# Side-chain swaps in a minibinder against a katanin subunit

A tryptophan, with its broad aromatic ring, stands out in the helical binding site of this target, katanin p60 ATPase-containing subunit A1-like from Eumetazoa. The binder is a 66-residue miniprotein with two helices. Every complex here is a computer model, and every outcome is predicted from those models rather than measured.

Target sequence: MSANVAEICENTKMGREYALLGNYDTSLVYYQGVIQQIQKLLTSIKDPTRKQKWQQVRQEIATEYEHVKDISSTLASFKADNARSEYRSPLGGFHENEEPTRDPDVWPPPTPVEHR

Starting binder: SPSPDDPYQMAKAIFEIIPILLKLAKKAKDSKLGEVIEAVIRGLLRLALSAAQKALERELRELAED

The binder's first helix lies along the target's Glu60, Glu64, His67, Ile71 and Phe78. Its second runs from the target's Leu75 past Leu20 and Arg16 to the tryptophan, Trp54. Each variant is made from, and compared with, the best design so far. Swapped residues always belong to the binder.

## Threonine in place of Tyr8, leucine in place of Ala64

What comes of shrinking one side chain and enlarging another?

Prediction: The calculation has no preference, so the starting design stays. Thr8 gives up tyrosine's packing on the target's Glu60, while Leu64 reaches the target's Met1 as well as Val5. Binder Leu22 also loses target Ile71. Gains and losses may cancel.

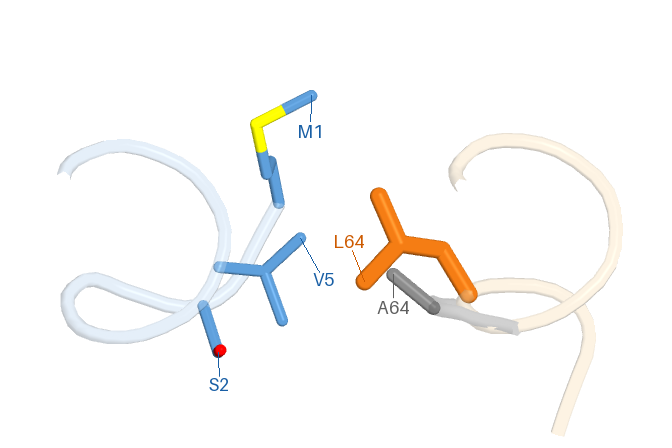
Leucine in place of Ala64 near Met1 and Val5, with the old side chain gray, the new one orange and target residues blue. Dashes in these pictures mark polar contacts in a single prediction; only those that persist from model to model count as bonds in the text.

## Isoleucine in place of Leu60

Does the shape of this second-helix side chain matter?

Prediction: This variant is expected to be a weaker binder. Leu60 packs against the target's Val5, Cys9 and Trp54. The variant cannot be placed reliably, so no particular lost contact can be blamed.

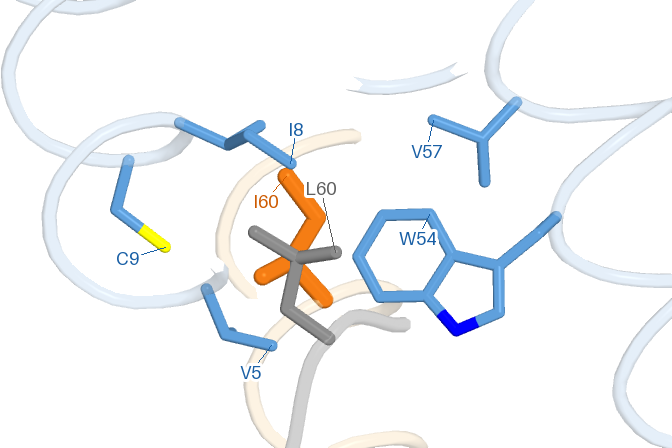
Isoleucine in place of Leu60, with target Val5, Cys9 and Trp54.

## Alanine in place of Leu45, phenylalanine in place of Glu57

How do these second-helix swaps fare?

Prediction: The calculation strongly disfavors them. Leu45 grazes the target's Ala19, Leu20, Tyr24 and Ile71, and Glu57 grazes its Cys9. Alanine could leave a hollow or phenylalanine could crowd the interface, but the variant's placement is too uncertain to tell.

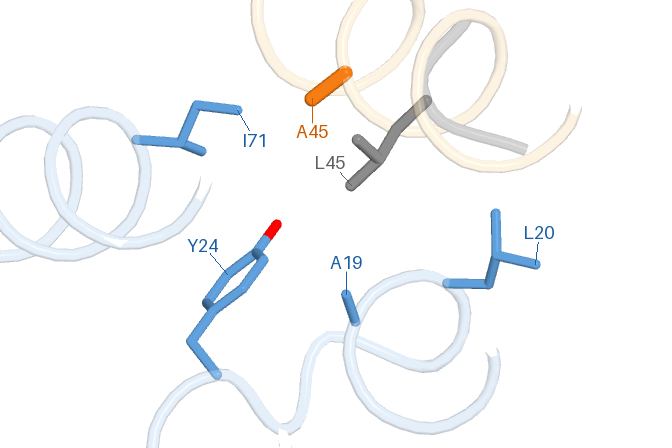
Alanine in place of Leu45, with target Ala19, Leu20, Tyr24 and Ile71.

## Leucine in place of Gly34, isoleucine in place of Leu63

What follows from a swap near each end of the second helix?

Prediction: A stronger binder is expected, and this becomes the best design so far. Gly34 has no lasting target contact, whereas Leu34 packs on the target's Phe78. Ile63 keeps leucine's packing on target Lys53 and Trp54 and its backbone hydrogen bond to Arg50. Added hydrophobic contact and leucine's greater helix propensity at 34 are plausible causes, though neither swap is tested alone.

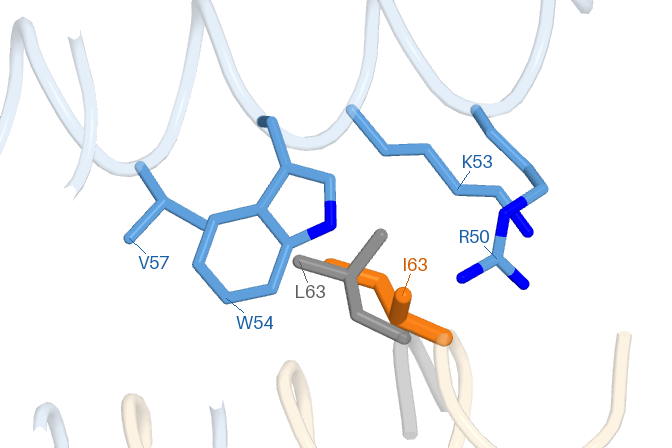
Isoleucine in place of Leu63, with the old binder laid onto the new pose, beside target Arg50, Lys53 and Trp54.

## Leucine in place of Tyr8, valine in place of Leu21

How does the first helix take two smaller side chains?

Prediction: The calculation favors the pair, and both swaps carry forward. Leu8 packs on the target's Glu60 as tyrosine does, and position 21 has no regular target contact either way. Binder Leu22 gains packing on target Leu75, which may reflect better seating of the helix.

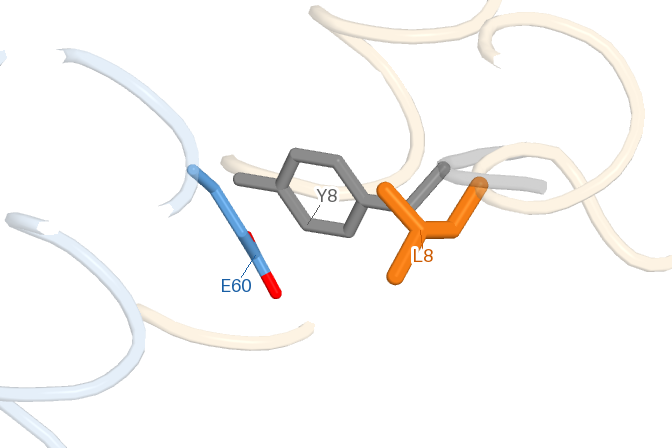
Leucine in place of Tyr8, beside target Glu60.

## Lysine in place of Arg42, arginine in place of Gln53

What happens with these basic side chains in the second helix?

Prediction: Binding is expected to be much weaker. Arg42 lightly touches the target's Leu20 and Gly22, and Gln53 its Lys13 and Arg16. Arginine at 53 would bring like charges together, but with no dependable model of the variant, repulsion remains a guess.

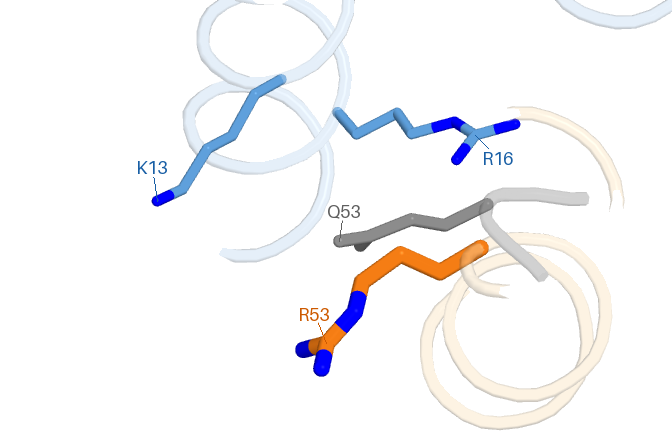
Arginine in place of Gln53, with target Lys13 and Arg16.

## Arginine in place of Leu8, valine in place of Gln53

What about adding charge to one helix and removing polarity from the other?

Prediction: This variant is heavily disfavored. Leu8 rests on the target's Glu60, which arginine could in principle pair with, yet no reliable arrangement emerges. Both variants that replace Gln53 fare badly, suggesting that a neutral amide suits the target's Lys13 and Arg16, although each includes another swap.

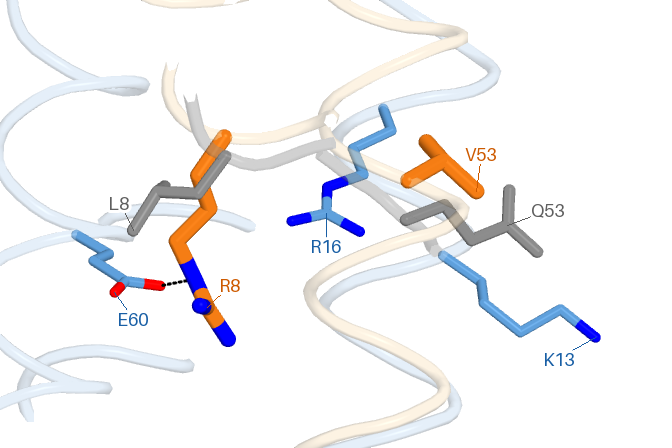
Arginine in place of Leu8 and valine in place of Gln53, with target Lys13, Arg16 and Glu60.

## Isoleucine in place of Leu60, on the updated binder

How does this swap fare now that other positions have changed?

Prediction: Expected binding is about the same, and Leu60 stays. Isoleucine keeps leucine's packing on the target's Cys9 and Trp54 and adds Val5. Its earlier cost evidently depends on the rest of the binder.

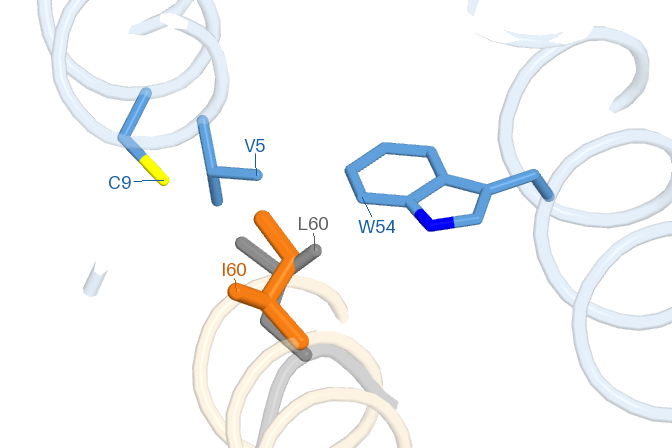
Isoleucine in place of Leu60, near target Val5, Cys9 and Trp54.

## Methionine in place of Leu56

What does an unbranched side chain do here in the second helix?

Prediction: It is favored by the calculation and joins the best design so far. Leu56 packs on the target's Thr12, and Met56 keeps that contact while also reaching target Ile61. This swap is made alone, so the gain is its own, probably because the longer, flexible chain fills more of the space between target helices.

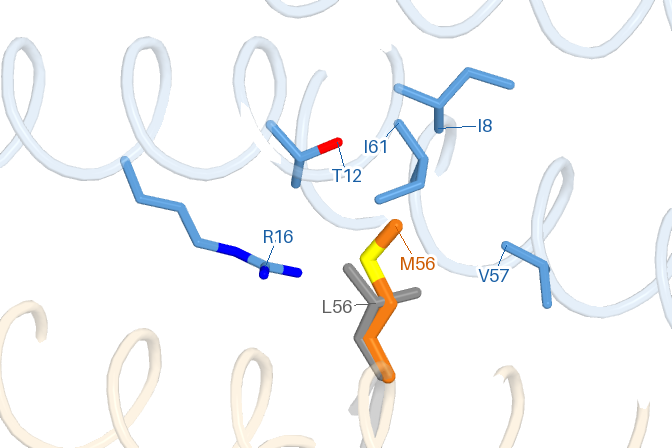
Methionine in place of Leu56, with target Thr12 and Ile61.

## Histidine in place of Leu8, arginine in place of Lys26

How do these polar side chains fare on the first helix?

Prediction: The variant is expected to bind more weakly. His8 retains packing on the target's Glu60 and adds a hydrogen bond to it, while Arg26 lies on target Phe78 as lysine does. These contacts do not explain the decline, and an extra hydrogen bond is no guarantee of a gain.

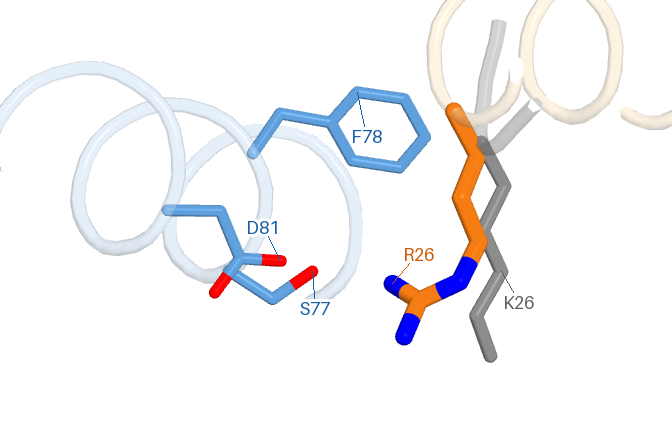
Arginine in place of Lys26, beside target Ser77, Phe78 and Asp81.

## Histidine in place of Ser31, valine in place of Glu62

What is the effect of these swaps at opposite ends of the second helix?

Prediction: The calculation disfavors them. Ser31 hydrogen-bonds to the target's Glu86, whereas His31 only brushes Asn82. Position 62 grazes target Lys53 either way, and binder Arg46 loses its packing on target Leu20. Either loss could contribute.

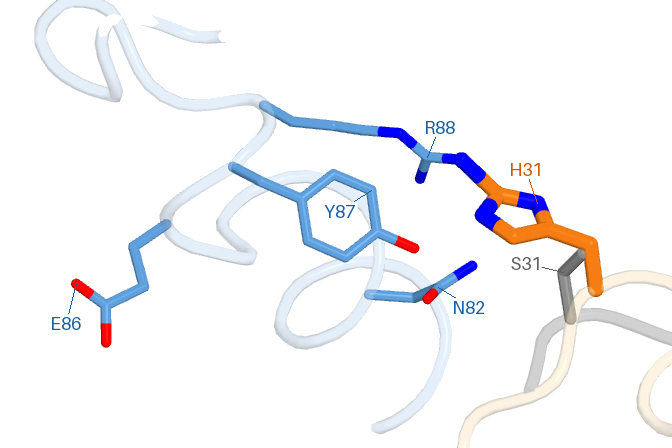
Histidine in place of Ser31, with target Asn82 and Glu86.

## Aspartate in place of Glu38, tyrosine in place of Glu62

What follows when two second-helix glutamates are replaced?

Prediction: A far weaker binder is expected. Glu38 packs on the target's Leu75 and forms a salt bridge with Lys79, and the shorter aspartate does neither. Tyr62 loses a faint touch on target Lys53. Binder Gln53 gains packing on target Arg16, but Leu45 and Arg46 come away from target Ala19 and Leu20, suggesting a wider disturbance.

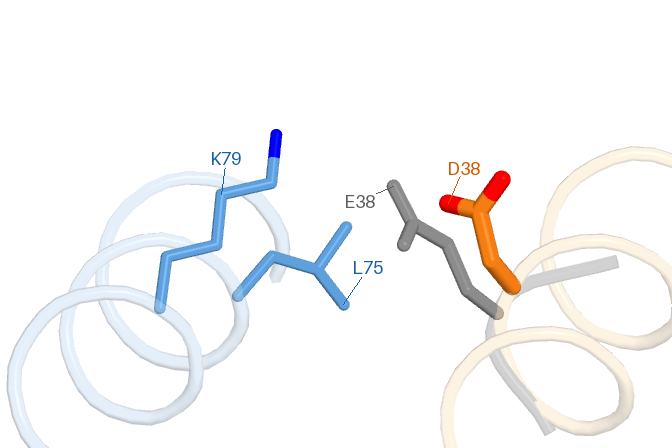
Aspartate in place of Glu38, with target Leu75 and Lys79.

## Arginine in place of Lys26, asparagine in place of Asp66

Do these conservative swaps make a difference?

Prediction: The variant is neither favored nor disfavored, and is not kept. Arg26 lacks lysine's packing on the target's Phe78 here. At the binder's tail, Asn66 trades a salt bridge with target Lys53 for a backbone hydrogen bond to Arg50. Neither original contact appears essential.

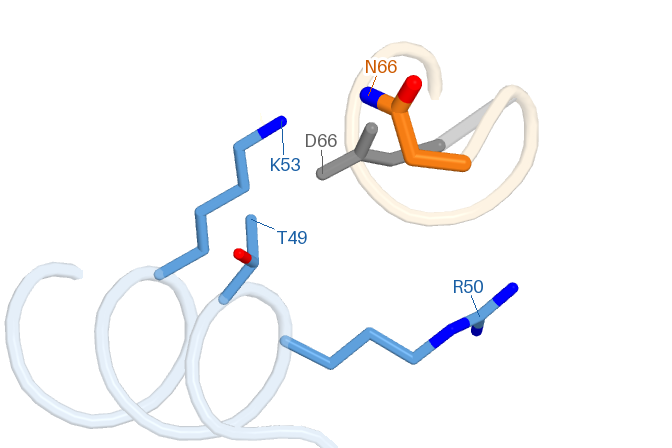
Asparagine in place of Asp66, near target Arg50 and Lys53.

## Tyrosine in place of Phe15

What does one added hydroxyl do on the first helix?

Prediction: The calculation strongly disfavors it. Phe15 packs on the target's Glu64 and His67, but tyrosine keeps only His67, and binder Leu45 loses target Ala19. The hydroxyl may be hard to accommodate, shifting the ring and the neighboring helix.

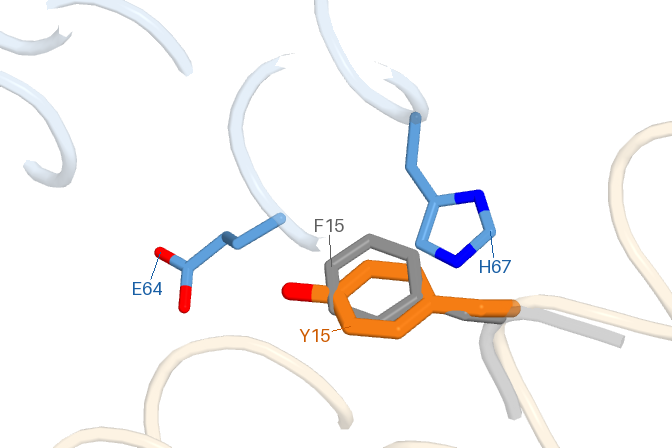
Tyrosine in place of Phe15, with target Glu64 and His67.

## Isoleucine in place of Val40

Does an extra carbon in the second helix register?

Prediction: Little change in binding is expected, so Val40 remains. Neither side chain keeps contact with the target. Binder Asp66 gains a backbone hydrogen bond to target Arg50, without evident benefit.

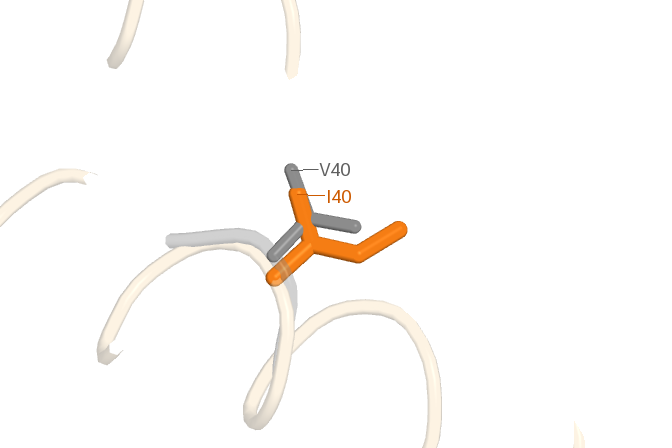
Isoleucine in place of Val40, with no target residue close enough to draw.

## Phenylalanine in place of Leu34, glutamine in place of Glu38

How do a ring and an amide fare one turn apart?

Prediction: The calculation rates them about level with the best design so far, which stands. Leu34 now rests on the target's Asn82, whereas Phe34 packs on Phe78. Gln38 loses both target Leu75 and the Lys79 salt bridge. Either the ring compensates, or those contacts matter less than the aspartate variant suggests.

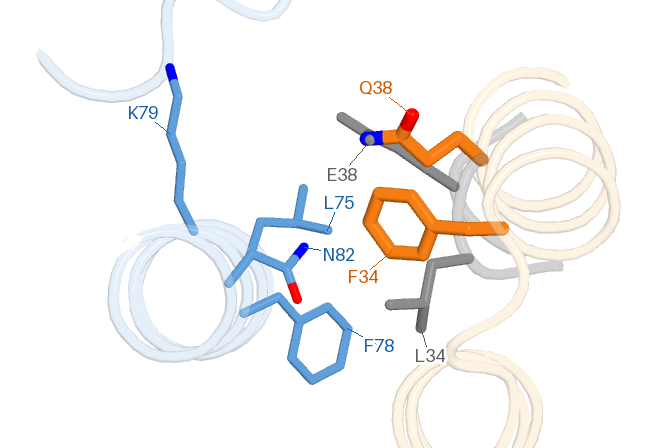
Phenylalanine in place of Leu34 and glutamine in place of Glu38, with target Leu75, Phe78, Lys79 and Asn82.

## Leucine in place of Ile18, glycine in place of Ser31

What comes of reshaping one side chain and removing another?

Prediction: Expected binding falls sharply. Ile18 packs on the target's Ile71, which leucine only skims. Gly31 loses the hydrogen bond to target Glu86 and just brushes Asn82. Binder Leu60 gains target Val5, but Leu45 loses Ala19. Looser packing and the missing hydrogen bond may both count.

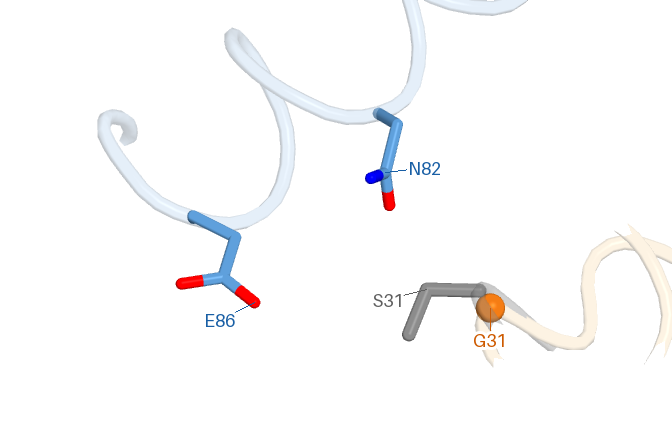
Glycine in place of Ser31, with target Asn82 and Glu86.

## Glutamate in place of Ala25, leucine in place of Ala52

What happens when an alanine in each helix is enlarged?

Prediction: The pair is strongly disfavored. Ala25 sits against the target's Phe78, and Ala52 grazes its Arg16 and Glu64. Crowding, or a charge pressed against the aromatic ring, could be responsible, but the variant has no trustworthy placement to show which.

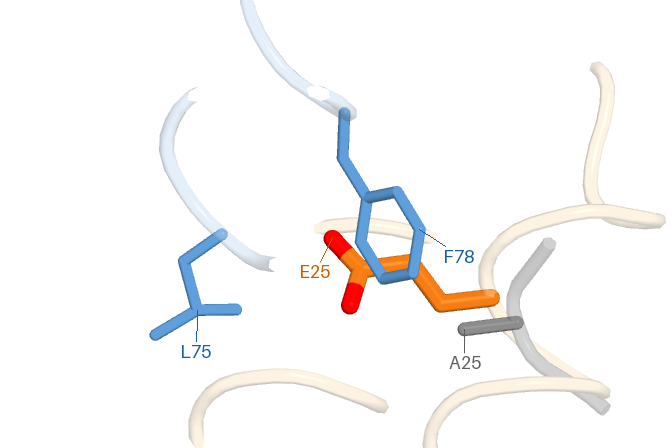
Glutamate in place of Ala25, with the variant laid onto the earlier design's pose, near target Leu75 and Phe78.

## Glutamate in place of Val36

Does a new negative charge on the second helix matter?

Prediction: The calculation is essentially indifferent, and Val36 stays. Neither residue holds a target contact, which probably explains the tolerance.

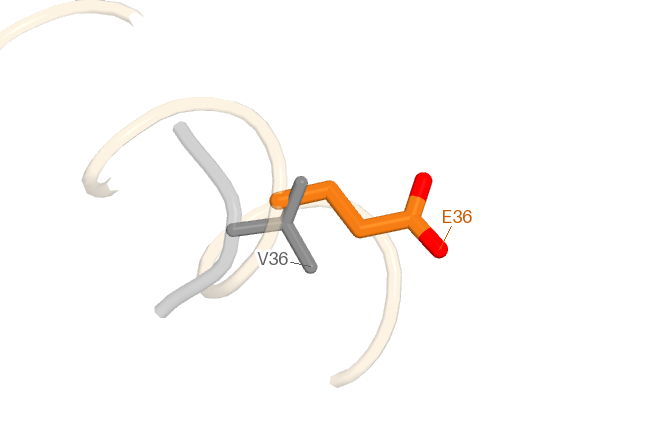
Glutamate in place of Val36, with no target residue near enough to show.

## The resulting design

The best design overall carries Leu8, Val21, Leu34, Met56 and Ile63. It is expected to be a much stronger binder than the starting design, and its interface is modelled with confidence.

Final binder: SPSPDDPLQMAKAIFEIIPIVLKLAKKAKDSKLLEVIEAVIRGLLRLALSAAQKAMERELREIAED

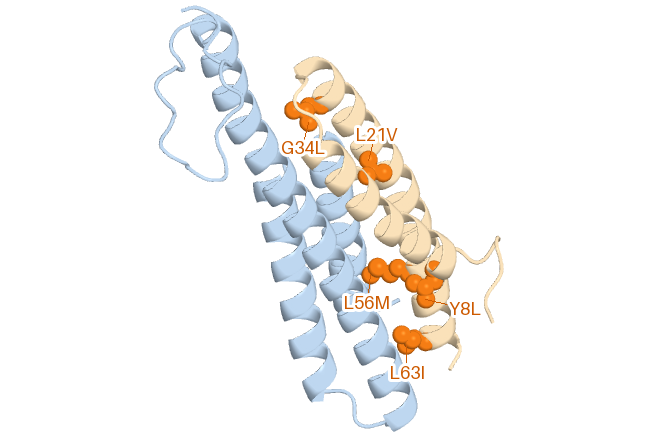
The whole final complex, with the target pale blue, the binder pale orange and side chains that differ from the start as orange spheres.

## What this target wants from a binder

The predictions favor closely fitted hydrophobic side chains along both helices. On the first, Phe15 meets the target's Glu64 and His67, Ile18 its Ile71, and Leu22 and the small Ala25 its Phe78. On the second, Leu45 and Leu49 cover the target's Ala19 and Leu20, Met56 reaches its Thr12 and Ile61, and Leu60 and Ile63 rest on its Trp54. Methionine at 56 is the clearest gain, while the leucines at 8 and 34 are favored only as parts of pairs.

Among polar residues, the calculation supports keeping Ser31 for the target's Glu86 and Gln53 for its Arg16, though neither is tested alone. Glu38's salt bridge and Asp66's can each be lost without a predicted penalty in some combinations, and positions 36 and 40 tolerate the swaps tried.

The clearest thing to avoid is tyrosine at 15. Paired swaps also warn against enlarging Ala25 and Ala52, shrinking Leu45, or placing positive charge at 53. Several of the most disfavored variants lose the packing of binder Leu45 on target Ala19, so the predictions favor keeping this central part of the interface closely seated.